The target is the bacterial arsenical resistance operon transcriptional repressor ArsD: MSRVEIFDPAMCCSTGVCGTDVDPTLSRFAADIAWLSDRGVKVDRATLSQEPAKFIASDPVRQALETDGTAALPMVLVDGAVKAKGHYPSRTELATWADVPRPAIPLSTAVQAATTTTQSCCGGSGSC

The starting antibody Fv, with its heavy (H:) and light (L:) chains each numbered sequentially, is: VH: EVKLVESGGGLVKPGGSLKLSCAASGFTDNNNWGSWVRQTPEKRLEWVATIDVTGSDVYSLDSVKGRFTFFRDNARNTLYLQMSSLRSEDTAMYFCSRGTFAIPFAYWGQGTLVTVSS VL: DVLMTQTPLSLPVGLGDQASISCRSSQSLLEGNGLILLEWYLQKPGQSPKLLIYKASDRFSGVPDRFSGSGSGTDFTLKISRVEAEDLGVYYCFQIYQWPYTFGGGTKLEIK

Backbone model:
Amino acid sequence: MSRVEIFDPAMCCSTGVCGTDVDPTLSRFAADIAWLSDRGVKVDRATLSQEPAKFIASDPVRQALETDGTAALPMVLVDGAVKAKGHYPSRTELATWADVPRPAIPLSTAVQAATTTTQSCCGGSGSC
Amino acid sequence: EVKLVESGGGLVKPGGSLKLSCAASGFTDNNNWGSWVRQTPEKRLEWVATIDVTGSDVYSLDSVKGRFTFFRDNARNTLYLQMSSLRSEDTAMYFCSRGTFAIPFAYWGQGTLVTVSS
Amino acid sequence: DVLMTQTPLSLPVGLGDQASISCRSSQSLLEGNGLILLEWYLQKPGQSPKLLIYKASDRFSGVPDRFSGSGSGTDFTLKISRVEAEDLGVYYCFQIYQWPYTFGGGTKLEIK
């Protein structure tokens, strides 16, 4: 089974919950990752604000941070190979890279609604 | 030769402001993460802040958030630390450093002294 | 925050002697693939700190091979096999495992 690794920038919240203003890209990506996990894909996710050691320990990520700085984030690796850099990939891309059958992807109201978790957005010492 | 030169330290009263500069020369592009580290009169070293290669992201001590602004001018190859609302506990020798993300304090300047006293 | 505790605070030695300096972290500094995010620095009198060892055991460029680092997890040691006069000063361990990055309190190496 494929392993997907996600390296997020030190952003407020991976789910996009910031009161009533929801970042649709972050909310959609969180749903996509949950969808992968439900299908048995091993998914590991780290943020630079919480787990800088994991970024140093990944050679492709460390090298990108040395060259491009935090603009290289987010990064998505599948089985150790970089598949996305500087943006969040689509569910179709994730499914292809992880060798999971492609879904029919409706415009779900759960993804498009401001009904994410109440988890605070995270940053350095002040959040997540 | 790799060289870092700090400037801008001095004596200031509590609540005051100072702007520190760190001019760099002789560096390759690989050592472009920047940091400030301070050394107290008791000789304890304390990391203050780290800035990425473009200046888009900064990590810092909680005690300096909202008071210190770390930024860079890559055209001048210079790092800056704007300090405001200074407190007596900010009294220290301030060193700048440059390095990679994985070895961020590979190279150090000679320091600039900041004294916050009534 | 990760607390870094160094012992001893002061270490008198004779020239040519072996010196050994200990550092303990309040949590493991070990990450995947055996990566250990612990560094050692020397600050000579009147100078800025200089990097000696990174990744617990790797010597930085230009550092003599009489310096060696060892340890893993939470317990780390810097050894100097034959102390020379230019080795005098204060040694600091330093972790970059977790924000905020933190230094040990220092060990002063001095001649008897």

Every structure and every effect on binding described here is a computational prediction, not a measurement.

Is the mutant carrying H:D52Y and L:L35W predicted to lose affinity for the target?

Result: Yes, by a large margin. In the starting design, H:Asp52 in CDR-H2 lies against target Gly69 and Thr70 and hydrogen-bonds to Thr70, including its backbone. L:Leu35 in CDR-L1 rests on target Ile56 and Ala57. The mutant cannot be placed reliably, so its contacts are unknown. Bulky rings may not fit these close quarters, but neither mutation can be blamed alone. The starting design remains the reference for comparison.

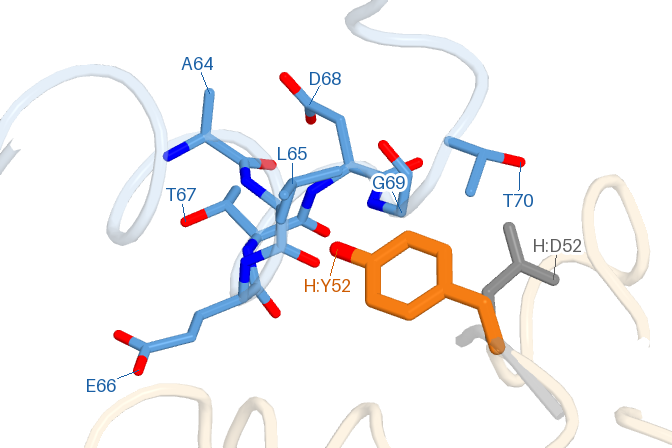
H:D52Y laid onto the starting pose beside target Ala64 through Thr70, with the old side chain gray, the new one orange and target residues blue. Throughout, dashed lines are the polar contacts of just the one model drawn; some don't hold up in repeat predictions, and the text doesn't count them.

Give a verdict on L:I96F: is predicted binding tighter, looser or the same?

Result: About the same. L:Ile96 in CDR-L3 only grazes target Ile56, whereas phenylalanine packs against it. Elsewhere, H:Asn31 gains contact with target Thr67. The added contact brings no clear benefit, and the mutation is not kept.

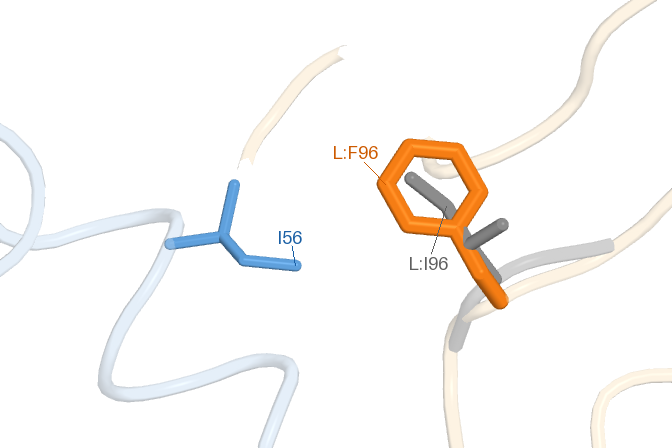
L:I96F beside target Ile56.

Do H:D57E and H:A106E together push the predicted affinity up or down?

Result: Up. H:Glu57 in CDR-H2 rests on target Thr70, as the shorter aspartate does, while H:106 in CDR-H3 has no lasting target contact as either alanine or glutamate. Elsewhere, H:Phe101 gains contact with target Pro52, and L:Ile96 settles against target Ile56. The benefit may be indirect, and this pair alone cannot show which mutation supplies it. Both enter the new reference.

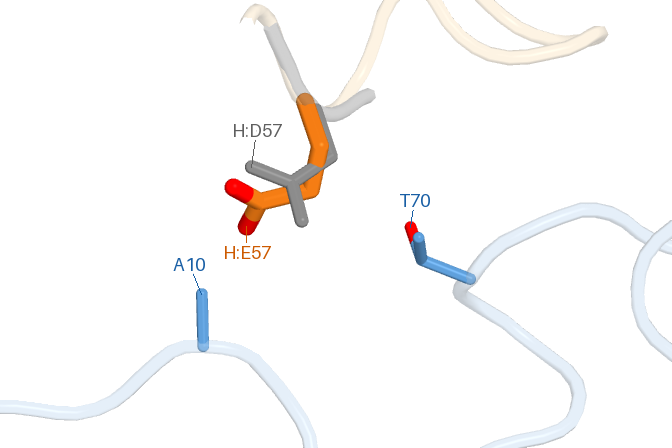
H:D57E with target Ala10 and Thr70.

Consider H:F105L. Is it expected to raise, lower or preserve binding?

Result: It raises predicted binding. Neither phenylalanine nor leucine at this CDR-H3 position stays in touch with the target, and H:Phe101 actually loses its contact with target Pro52. The contacts do not explain the gain, though a smaller hydrophobic side chain might let the loop sit more favorably. This mutant becomes the reference.

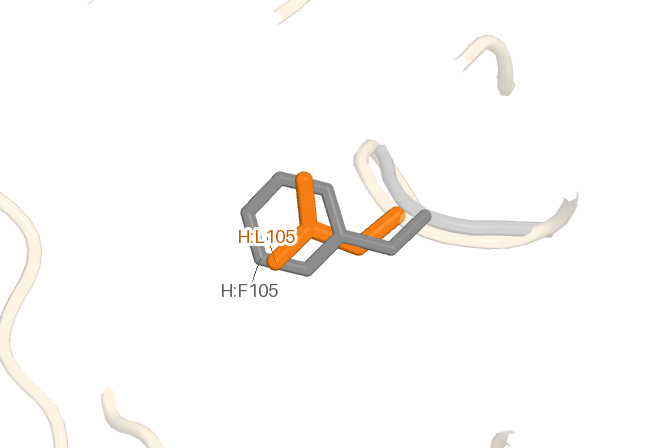
H:F105L, with no target residue near enough to draw.

How would H:E57D change the modelled interaction with the target?

Result: It likely would not change its strength. The restored aspartate keeps glutamate's packing on target Thr70 and adds a hydrogen bond to it, without clear benefit. Since the reversal costs little, H:A106E is the likelier source of the earlier paired gain, although H:Leu105 now makes the background different. The reference keeps H:Glu57.

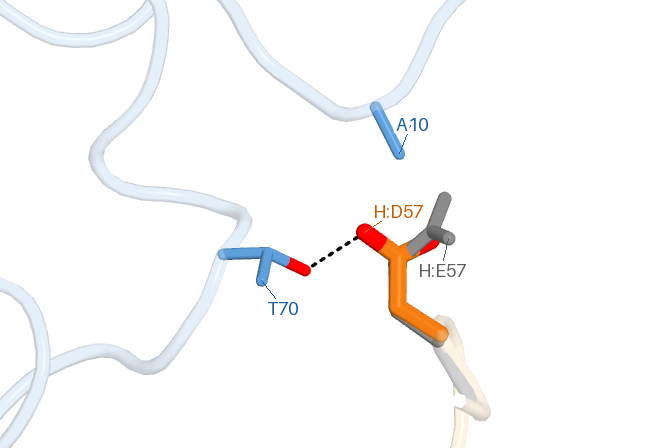
H:E57D with target Ala10 and Thr70.

Would the H:S56D mutant be a stronger or a weaker predicted binder?

Result: Neither; it seems equivalent. H:Ser56 in CDR-H2 hydrogen-bonds to target Thr70, while aspartate only brushes that residue. The serine's bond appears dispensable, perhaps because H:Asp52 also holds Thr70. The reference stands.

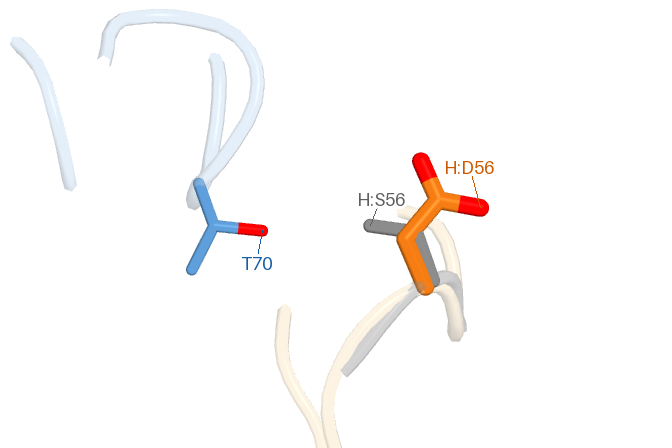
H:S56D beside target Thr70.

Does the H:N32H mutant lose predicted affinity?

Result: No, it is roughly preserved. Neither asparagine nor histidine at this CDR-H1 position makes a steady target contact, which probably explains why exchanging an amide for a ring matters little. The mutation is set aside.

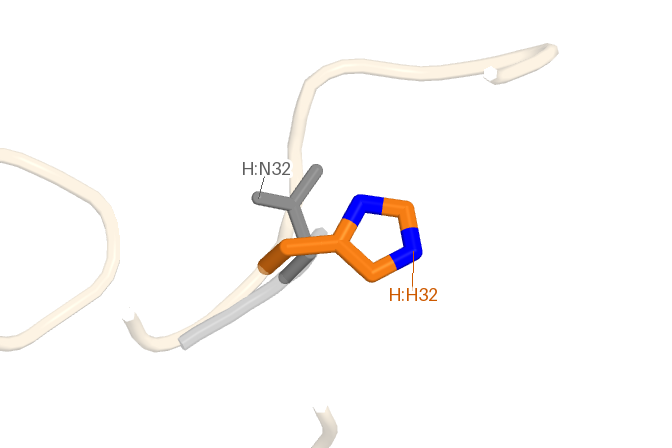
H:N32H, with no target residue within drawing range.

What is the predicted verdict on H:T54S with H:E57D: tighter, looser or the same binding?

Result: Much the same. H:Thr54 in CDR-H2 skims target Asp68, and serine, a methyl group smaller, gives up that faint contact. H:Asp57 again adds a hydrogen bond to target Thr70. Both effects could be small, or they could cancel. Neither mutation is adopted.

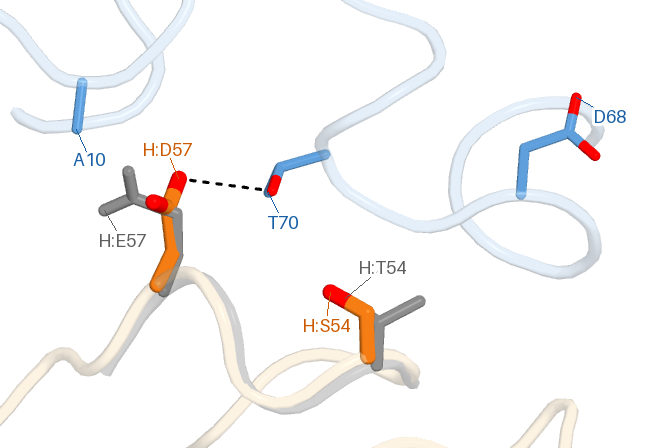
H:T54S and H:E57D with target Ala10, Asp68 and Thr70.

Does H:T54S alone move the computed affinity up or down?

Result: In neither direction, it seems. The glancing contact with target Asp68 disappears again, this time with H:Glu57 in place. The threonine's methyl group therefore appears to contribute little, and the reference is unchanged.

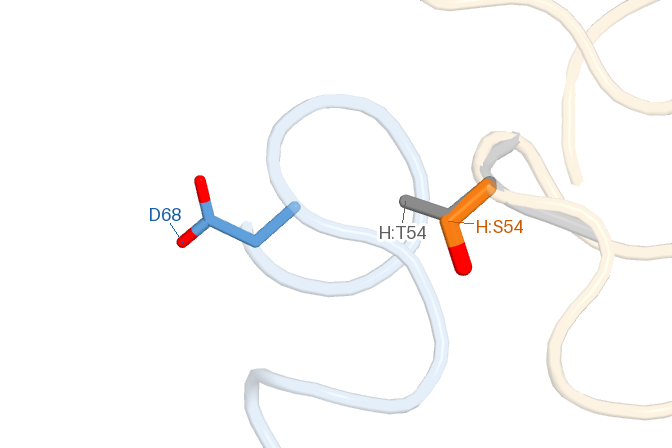
H:T54S near target Asp68.

Take H:S56E. Does it raise, lower or preserve predicted binding?

Result: It approximately preserves it. Like aspartate, the longer glutamate trades serine's hydrogen bond for a marginal touch on target Thr70. This position seems to tolerate a negative charge without profiting from it, and H:Ser56 stays.

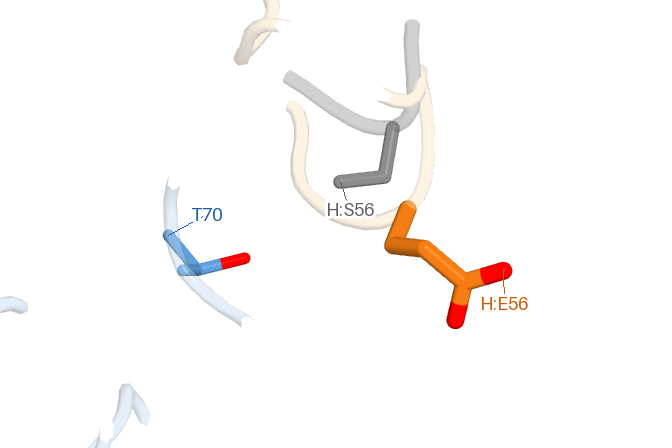
H:S56E beside target Thr70.

How would H:E57Q alter the predicted interaction?

Result: Probably very little. Glutamine is close to glutamate in shape but uncharged, and it rests on target Thr70 just as glutamate does. Charge thus seems unimportant here, as might be expected opposite a neutral threonine. The reference is retained.

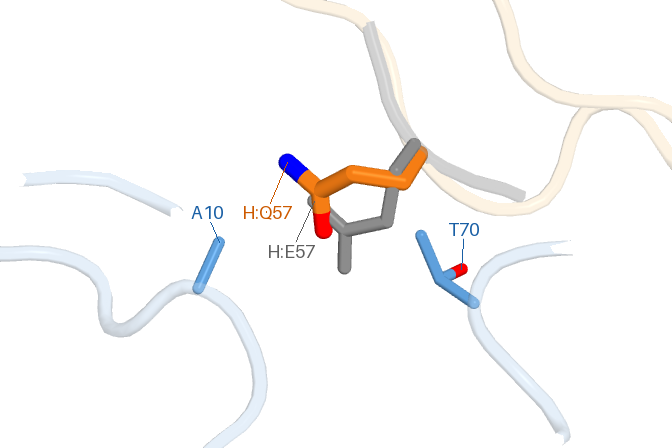
H:E57Q with target Ala10 and Thr70.

Would L:E31Y with L:L37F make a stronger or a weaker predicted binder?

Result: Weaker, it seems. In CDR-L1, L:Glu31 lies along target Ala53, Lys54 and Ala57. Tyrosine loses Ala53 and removes a negative charge that could complement the lysine. L:Phe37 keeps leucine's contacts with target Ala53 and Ile56, but L:Leu35 and L:Ile96 both lose Ile56. The rings may crowd their neighbors off this helix, though their separate effects are unknown. Both mutations are dropped.

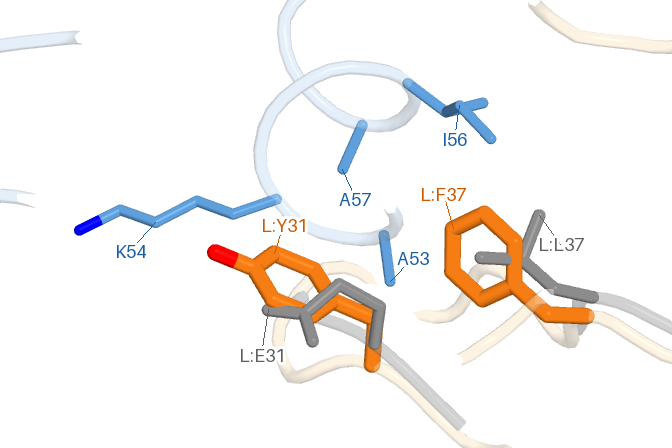
L:E31Y and L:L37F with target Ala53, Lys54, Ile56 and Ala57.

Is the mutant with H:N31Q and H:E57D expected to lose affinity?

Result: No, predicted affinity holds about level. H:Asn31 in CDR-H1 touches target Thr67, and the longer glutamine does not maintain that contact. H:Asp57 once more hydrogen-bonds to target Thr70. Because H:E57D alone changes little, the Thr67 contact is probably minor. The reference stays as it is.

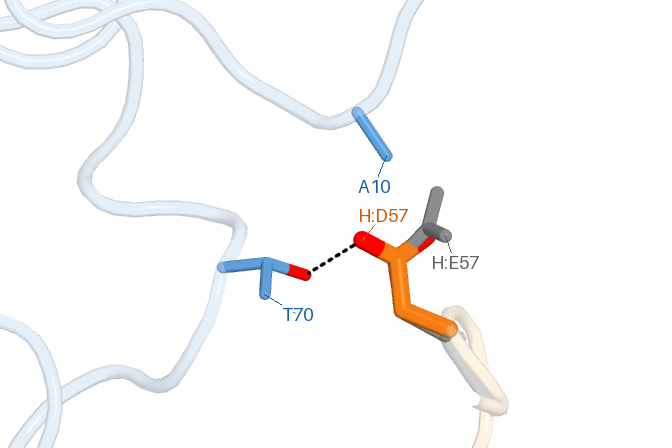
H:E57D with target Ala10 and Thr70.

Give a verdict on L:L37Y with L:Y101V: is modelled binding tighter, looser or the same?

Result: Far looser. L:Tyr37 retains leucine's packing on target Ala53 and Ile56 and even adds a hydrogen bond to the Ala53 backbone. However, L:Glu31 loses target Ala53 and Lys54, and L:Leu35 loses Ile56. In CDR-L3, L:Tyr101 grazes target Pro52, while valine has no steady contact. A ring at L:37 may again displace its neighbors, or removing L:Tyr101 may deprive the loops of support; the pair cannot separate these explanations. Neither mutation is kept.

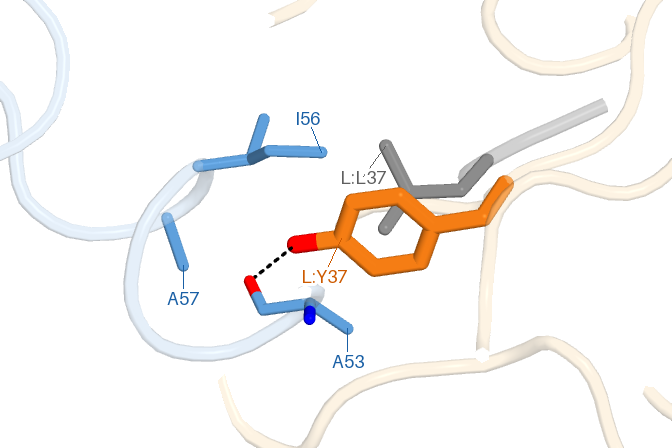
L:L37Y with target Ala53, Ile56 and Ala57.

The best design overall carries H:D57E, H:F105L and H:A106E. It has a confidently modelled interface and is predicted to bind better than the starting antibody: VH: EVKLVESGGGLVKPGGSLKLSCAASGFTDNNNWGSWVRQTPEKRLEWVATIDVTGSEVYSLDSVKGRFTFFRDNARNTLYLQMSSLRSEDTAMYFCSRGTFAIPLEYWGQGTLVTVSS VL: DVLMTQTPLSLPVGLGDQASISCRSSQSLLEGNGLILLEWYLQKPGQSPKLLIYKASDRFSGVPDRFSGSGSGTDFTLKISRVEAEDLGVYYCFQIYQWPYTFGGGTKLEIK

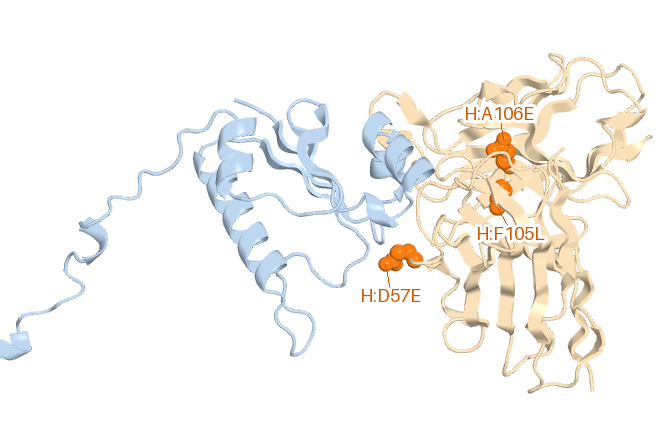
The final complex, with the target pale blue, the binder pale orange and side chains that differ from the start as orange spheres.

The predictions favor keeping the hydrophobic center of this interface. The aromatic H:Phe101 contacts target Leu48, Phe55, Ile56, Arg62 and Leu65, while the aliphatic L:Leu35, L:Leu37 and L:Ile96 gather around target Ile56. Around that center, H:Trp33 and L:Trp99 combine packing with hydrogen bonds to the backbones of target Leu65 and Leu48, respectively. The two tryptophans and H:Phe101 are never mutated, so their importance is inferred from contacts.

The favored designs also retain the short, hydrogen-bonding H:Asp52 at target Thr70 and the acidic L:Glu31 beside target Lys54. H:54, H:56 and H:57 accept the polar replacements tried. The predicted gains come with leucine at H:105 and, less certainly, glutamate at H:106, both CDR-H3 positions without steady target contact.

The predictions disfavor aromatic replacements at H:52, L:31, L:35 and L:37, and the loss of L:Tyr101, although each is tested only in a pair. They also give no reason to pursue an extra hydrogen bond for its own sake, especially when it comes with lost packing along the target helix from Ala53 to Ala57.